Engineer: The target is the chemotaxis protein CheW from Lachnospiraceae: MAAIKHILFLIGKETYGVEVQYIKGIEKYEEFISIPNAPSYIEGIINLRGEVIPVFSLRQKFNMPKVEPTENTKLIIVKTGGIVIGLEVDAVKEIAEIAEEAIREAPFIIKGDKTKYIQSIANVEDGLCVILNIDGLLDEQEKADLEGLINQQ

The starting design is a 66-residue minibinder: DFEIEMDSRNYRFKIFEEDDGDYIVVLFRYHNPNDKRRERVELLRRFEDGQDAMDYFMELYEEYRQ

How does it sit?

Analyst: All structures and binding effects here are computed, not measured. The binder's fourth strand lies along the target, with V41, L44 and R46 making backbone hydrogen bonds to target K93, I26 and K24. Binder E42 forms a salt bridge with target K74, and binder R45 rests against target R49. From neighbouring binder strands, F16 meets target K5, while V26 and F28 cover target I95.

Engineer: What do the binder replacements V26M, E42K and L44S do?

Analyst: V26 touches target I95, E42 pairs with target K74, and L44 lies on target G25 and I26. This mutant is predicted to weaken binding greatly, and no reliable pose emerges. Facing lysine with lysine while removing a hydrophobic side chain probably contributes.

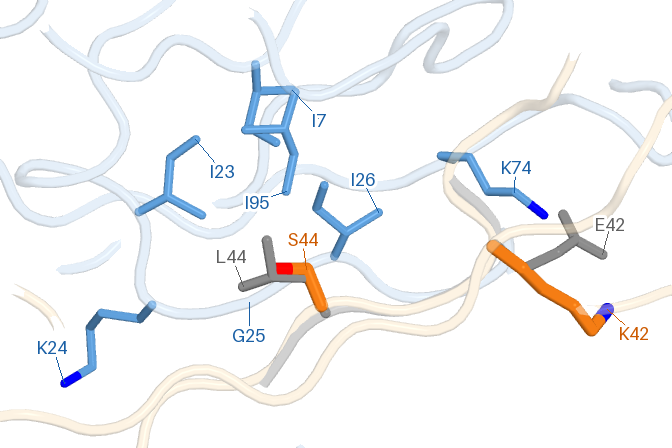
L44S and E42K overlaid on the parent pose by target I7, I23, K24, G25, I26, K74 and I95, with old side chains gray, new ones orange and target residues blue. Only one of the repeated predictions is pictured each time, with dashes for its possible hydrogen bonds; the discussion ignores those that don't recur across predictions.

Engineer: What about E39Y and R40L?

Analyst: E39 grazes target K93, and R40 skims target L10, N72 and A91 through K93. The pair is predicted to strengthen binding and enters the parent sequence. Y39 now rests on target E94, and L40 on target N72 and A91. Binder F16 gains target I95, though V41 loses its hydrogen bond to target K93. Closer packing in place of loosely engaged charges may explain the gain.

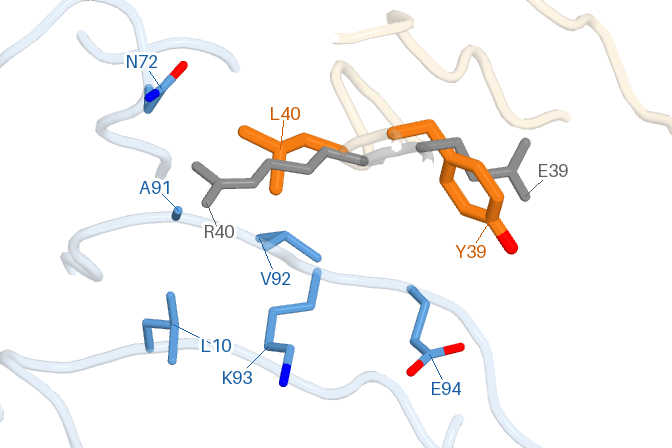
R40L and E39Y with target L10, N72 and A91 through E94.

Engineer: And E42K with L43V?

Analyst: E42 pairs with target K74, while L43 only brushes target I26. The prediction is much weaker binding, without a dependable pose. Charge reversal beside K74 is again a suspect, although it is not isolated.

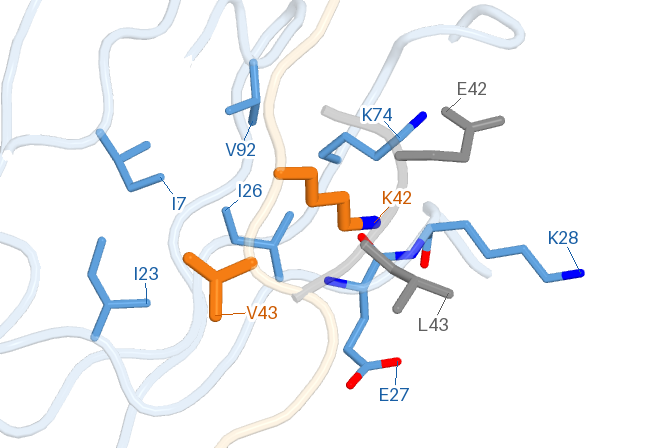
E42K and L43V overlaid on the parent pose near target I26, E27, K28 and K74.

Engineer: How do V26N, L43Q and R45Y fare?

Analyst: V26 contacts target I95, L43 grazes target I26, and R45 leans on target R49. Binding is predicted to weaken sharply. With no trustworthy pose, I can only suggest that making two hydrophobic strand positions polar unsettles the binder's sheet.

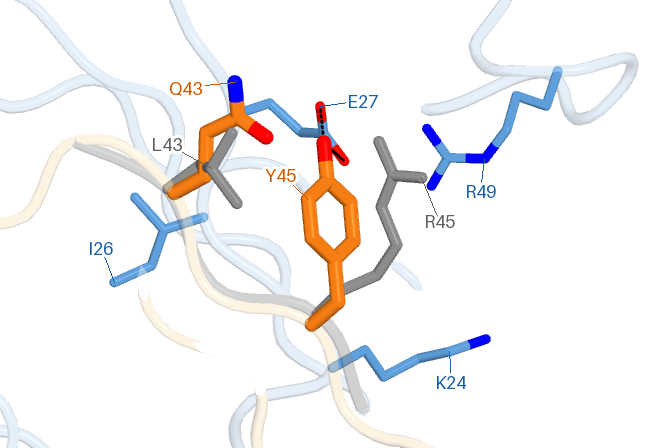
R45Y and L43Q with target K24, I26, E27 and R49.

Engineer: What happens with F13L, H31L and V41I?

Analyst: F13 and H31 have no consistent target contact. V41 touches target V92 and E94, and in this parent bonds to the V92 backbone. The mutant is predicted to strengthen binding and becomes the parent sequence. I41 keeps those contacts and adds target K93, while binder V26 eases off target I95. The extra methyl group plausibly improves the fit, but the other replacements may help through the fold.

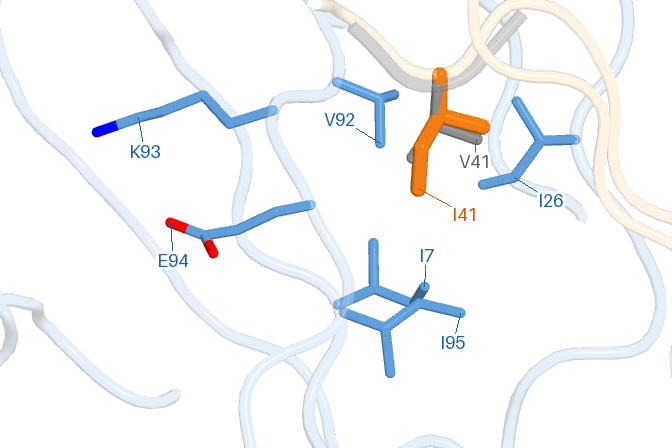
V41I with target I7, I26 and V92 through I95.

Engineer: What about F16E, R46Y and Y64R?

Analyst: F16 covers target I95, and Y64 grazes target K28. R46 hydrogen-bonds to the target backbone at V20, I23 and K24. These replacements are predicted to weaken binding. Y46 rests on target I23 without those bonds, and E16 and R64 make no lasting contact. The losses apparently outweigh gains elsewhere, including a salt bridge from binder R45 to target E27.

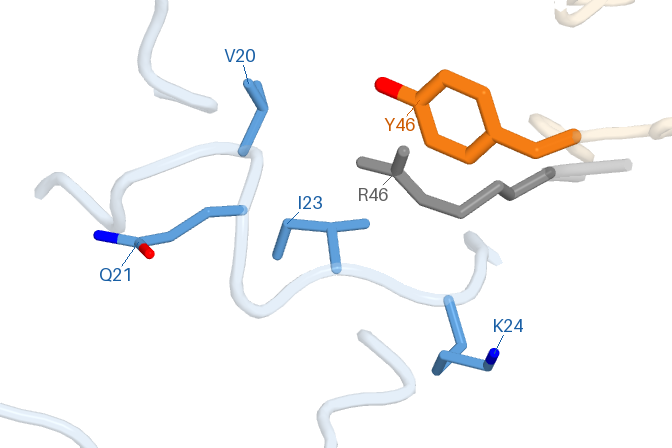
R46Y with target V20, Q21, I23 and K24.

Engineer: And I24Y with Y39W?

Analyst: Binder I24 just reaches target V20, and Y39 now only skims target K93 and E94. Predicted binding weakens. Y24 settles against V20, W39 stays peripheral, and some contacts appear elsewhere, so the contacts do not explain the decline.

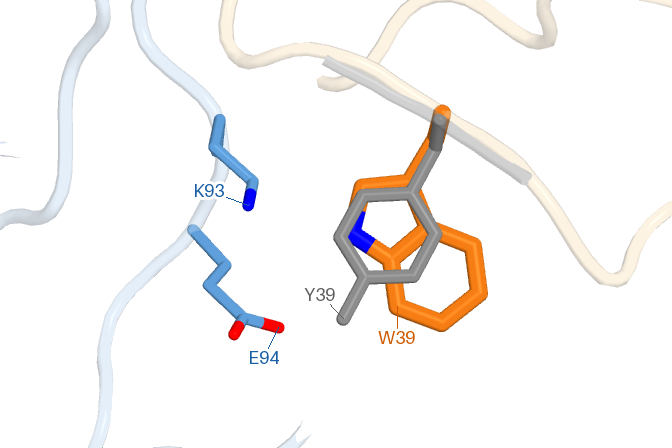
Y39W with target K93 and E94.

Engineer: What comes of Y39F, E42A and L43I?

Analyst: E42 holds the salt bridge to target K74. Y39 lightly touches target K93 and E94, as L43 does target I26 through K28. The mutant is predicted to weaken binding severely. The binder shifts, placing F39 on target G127, I43 on target N63, and A42 near target T115 and I118. Losing the acid may remove an anchor for the original placement.

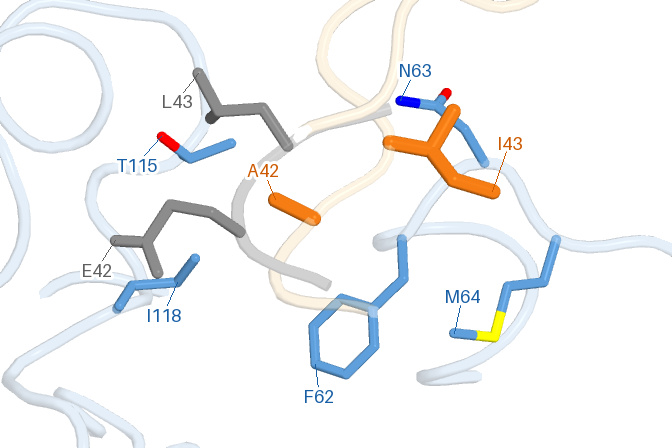
L43I and E42A, with the parent overlaid on the mutant's pose, near target F62, N63, M64, T115 and I118.

Engineer: How about M6R and K36A?

Analyst: Neither original residue steadily touches the target. Predicted binding is essentially unchanged, and the parent sequence stays. Binder E42 picks up target K28, but both new side chains remain off the interface, which is probably why they matter little.

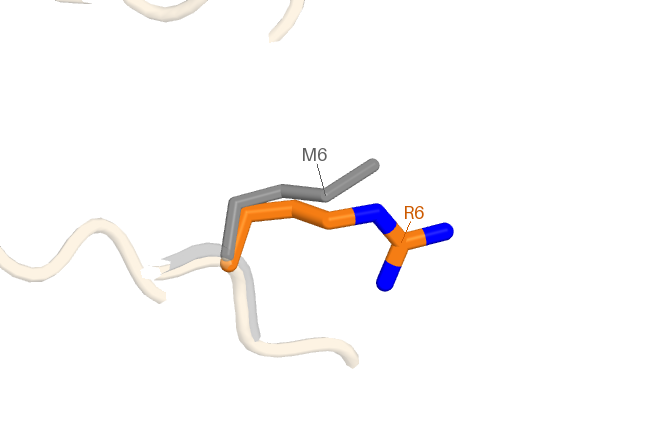
M6R, with no target residue near enough to draw.

Engineer: What do I24D, I41M and L43F do?

Analyst: I41 lies across target V92, K93 and E94, while I24 grazes target V20 and L43 target I26 through K28. Together they are predicted to weaken binding greatly, leaving no credible pose. Methionine may support the strand less well than branched isoleucine, though either accompanying replacement could be responsible.

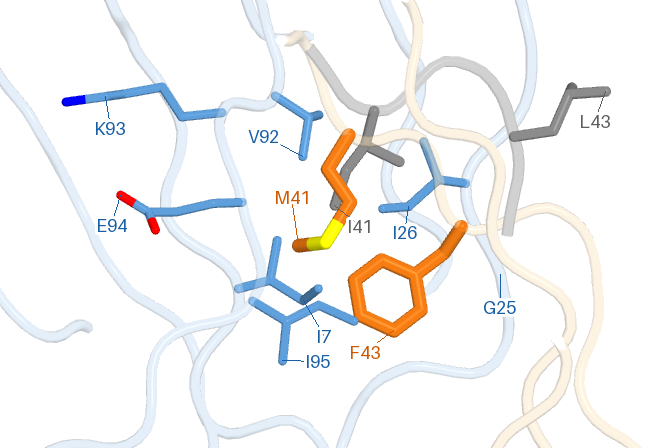
I41M and L43F overlaid on the parent pose near target I7, G25, I26 and V92 through I95.

Engineer: And E42D with L44F?

Analyst: E42 pairs with target K74, and L44 sits on target G25 and I26. Modelled binding stays about level, so neither is carried forward. D42 preserves the salt bridge, suggesting that charge matters more than length. F44 keeps the leucine's contacts and adds target I7, V20, I23, K24 and I95. That largely hydrophobic patch seems to have room for a ring, although the pair brings no net benefit.

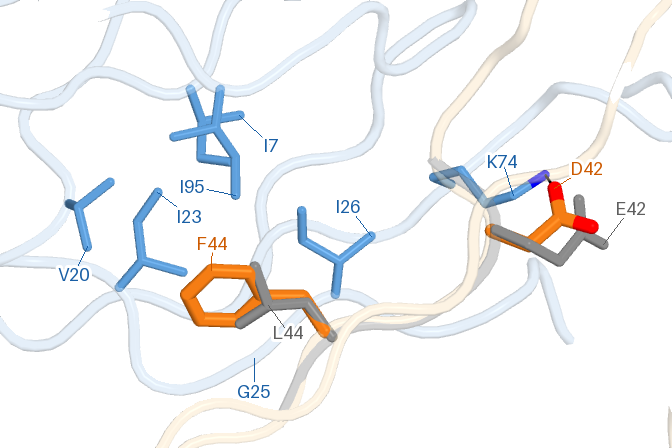
L44F and E42D with target I7, V20, I23, G25, I26, K74 and I95.

Engineer: What about V26Y, I41V and R45Q?

Analyst: V26 brushes target I95, I41 spans target V92 through E94, and R45 lies against target R49. A large weakening of binding is predicted. Y26 meets I95 and Q45 hydrogen-bonds to R49, but V41 gives up target K93. Binder F16 also loses I95, and the parent's salt bridge from binder E18 to target K5 disappears. The bulky tyrosine may be displacing its neighbours.

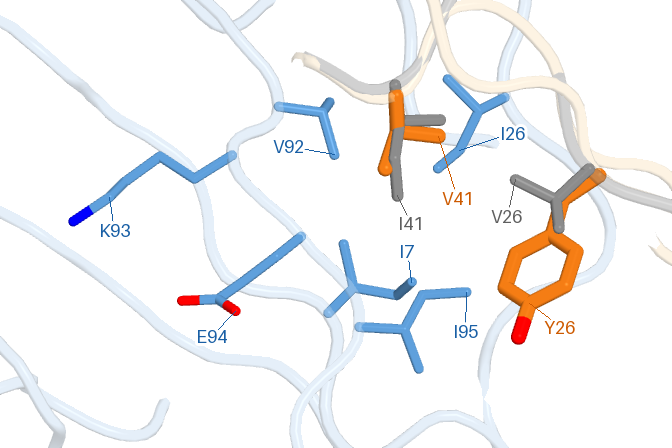
I41V and V26Y with target I7, I26 and V92 through I95.

Engineer: How do E18K, L40V and R45E fare?

Analyst: E18 pairs with target K5, L40 covers target N72 and A91, and R45 sits by the like-charged target R49. This mutant is predicted to weaken binding sharply. E45 forms a salt bridge with R49 but also approaches the acidic target E27. K18 touches target V20 in place of the K5 pairing, and V40 makes only glancing contact. One new attraction probably cannot repay those costs.

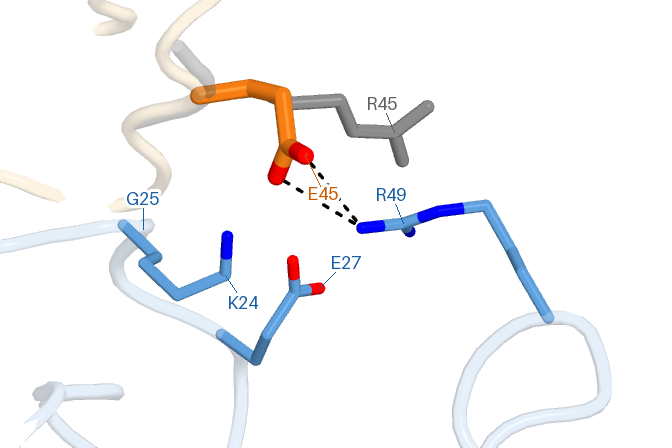
R45E with target K24, G25, E27 and R49.

Engineer: And Y39D with R46Q?

Analyst: Y39 skims target K93 and E94, and R46 bonds to the target backbone at V20, I23 and K24. Binding is expected to weaken. D39 only grazes K93, and Q46 keeps K24 but loses the bonds to V20 and I23. Tyrosine loses those too, suggesting that arginine's reach and hydrogen-bond donors suit these backbone carbonyls.

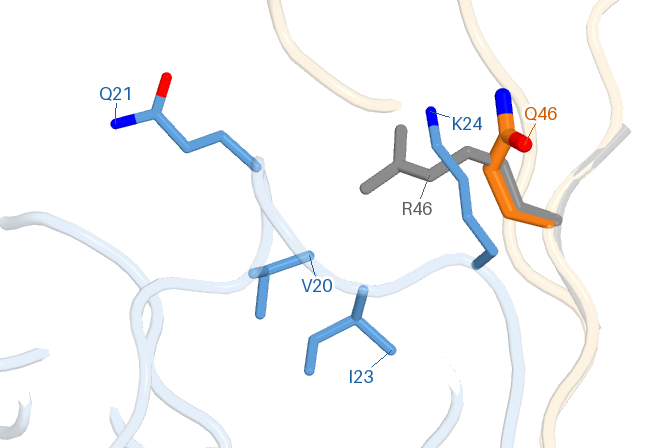
R46Q with target V20, Q21, I23 and K24.

Engineer: What happens with V26T, R45G and Y64R?

Analyst: V26 and Y64 lightly touch target I95 and K28, respectively, and R45 rests on target R49. Predicted binding becomes far weaker, with no reliable pose. Glycine may loosen the contacting strand, but its share cannot be separated from the others.

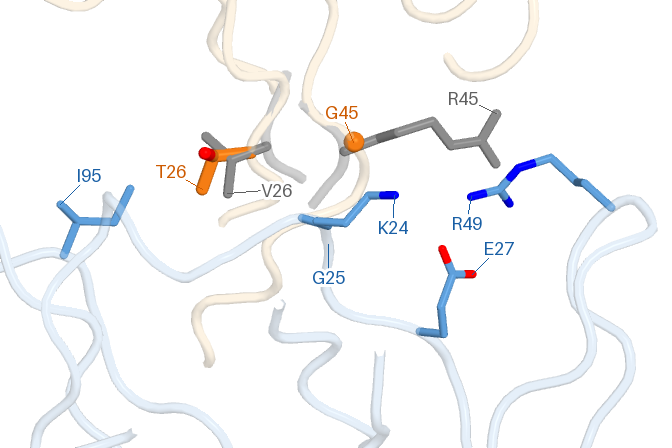
R45G and V26T overlaid on the parent pose near target K24, G25, E27, R49 and I95.

Engineer: What about L43F and Y64W?

Analyst: L43 brushes target I26 through K28, and Y64 grazes K28. The pair is predicted to weaken binding. F43 only skims I26, W64 has no stable contact, and binder E18 gains target V20. Such small contact changes offer no clear explanation.

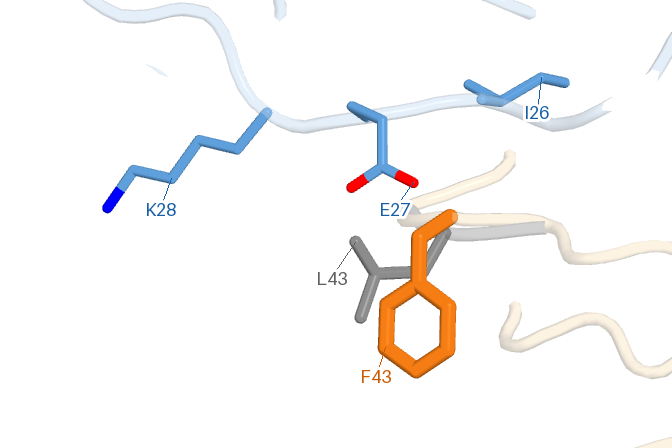
L43F with target I26, E27 and K28.

Engineer: Which design comes out best overall?

Analyst: The one carrying F13L, H31L, E39Y, R40L and V41I, which is predicted to bind far more strongly than the start, with a confidently modelled interface: DFEIEMDSRNYRLKIFEEDDGDYIVVLFRYLNPNDKRRYLIELLRRFEDGQDAMDYFMELYEEYRQ

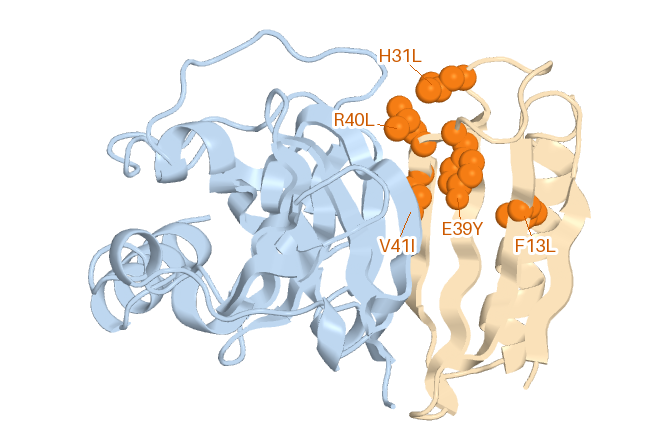
The whole final complex, with the target pale blue, the binder pale orange and side chains that differ from the start as orange spheres.

Engineer: What does this target want from a binder?

Analyst: The predictions favor a strand that hydrogen-bonds to the target backbone at V92, I26 and K24. Along that binder strand, they favor leucine at 40 against target N72 and A91, isoleucine at 41 across target V92 through E94, and an acid at 42 facing target K74. Position 44 suits a hydrophobic side chain, leucine or phenylalanine, and 46 suits arginine reaching the target backbone at V20 and I23. Binder F16 on target I95 and binder E18 beside target K5 add support.

They disfavor removing or reversing the charge at binder position 42 and replacing R46. Every mutant that alters binder V26, L43 or R45 also has weaker predicted binding, so neither a light contact nor a nearby like charge marks a position as free to change. Because replacements come in groups, these preferences for individual positions remain inferences.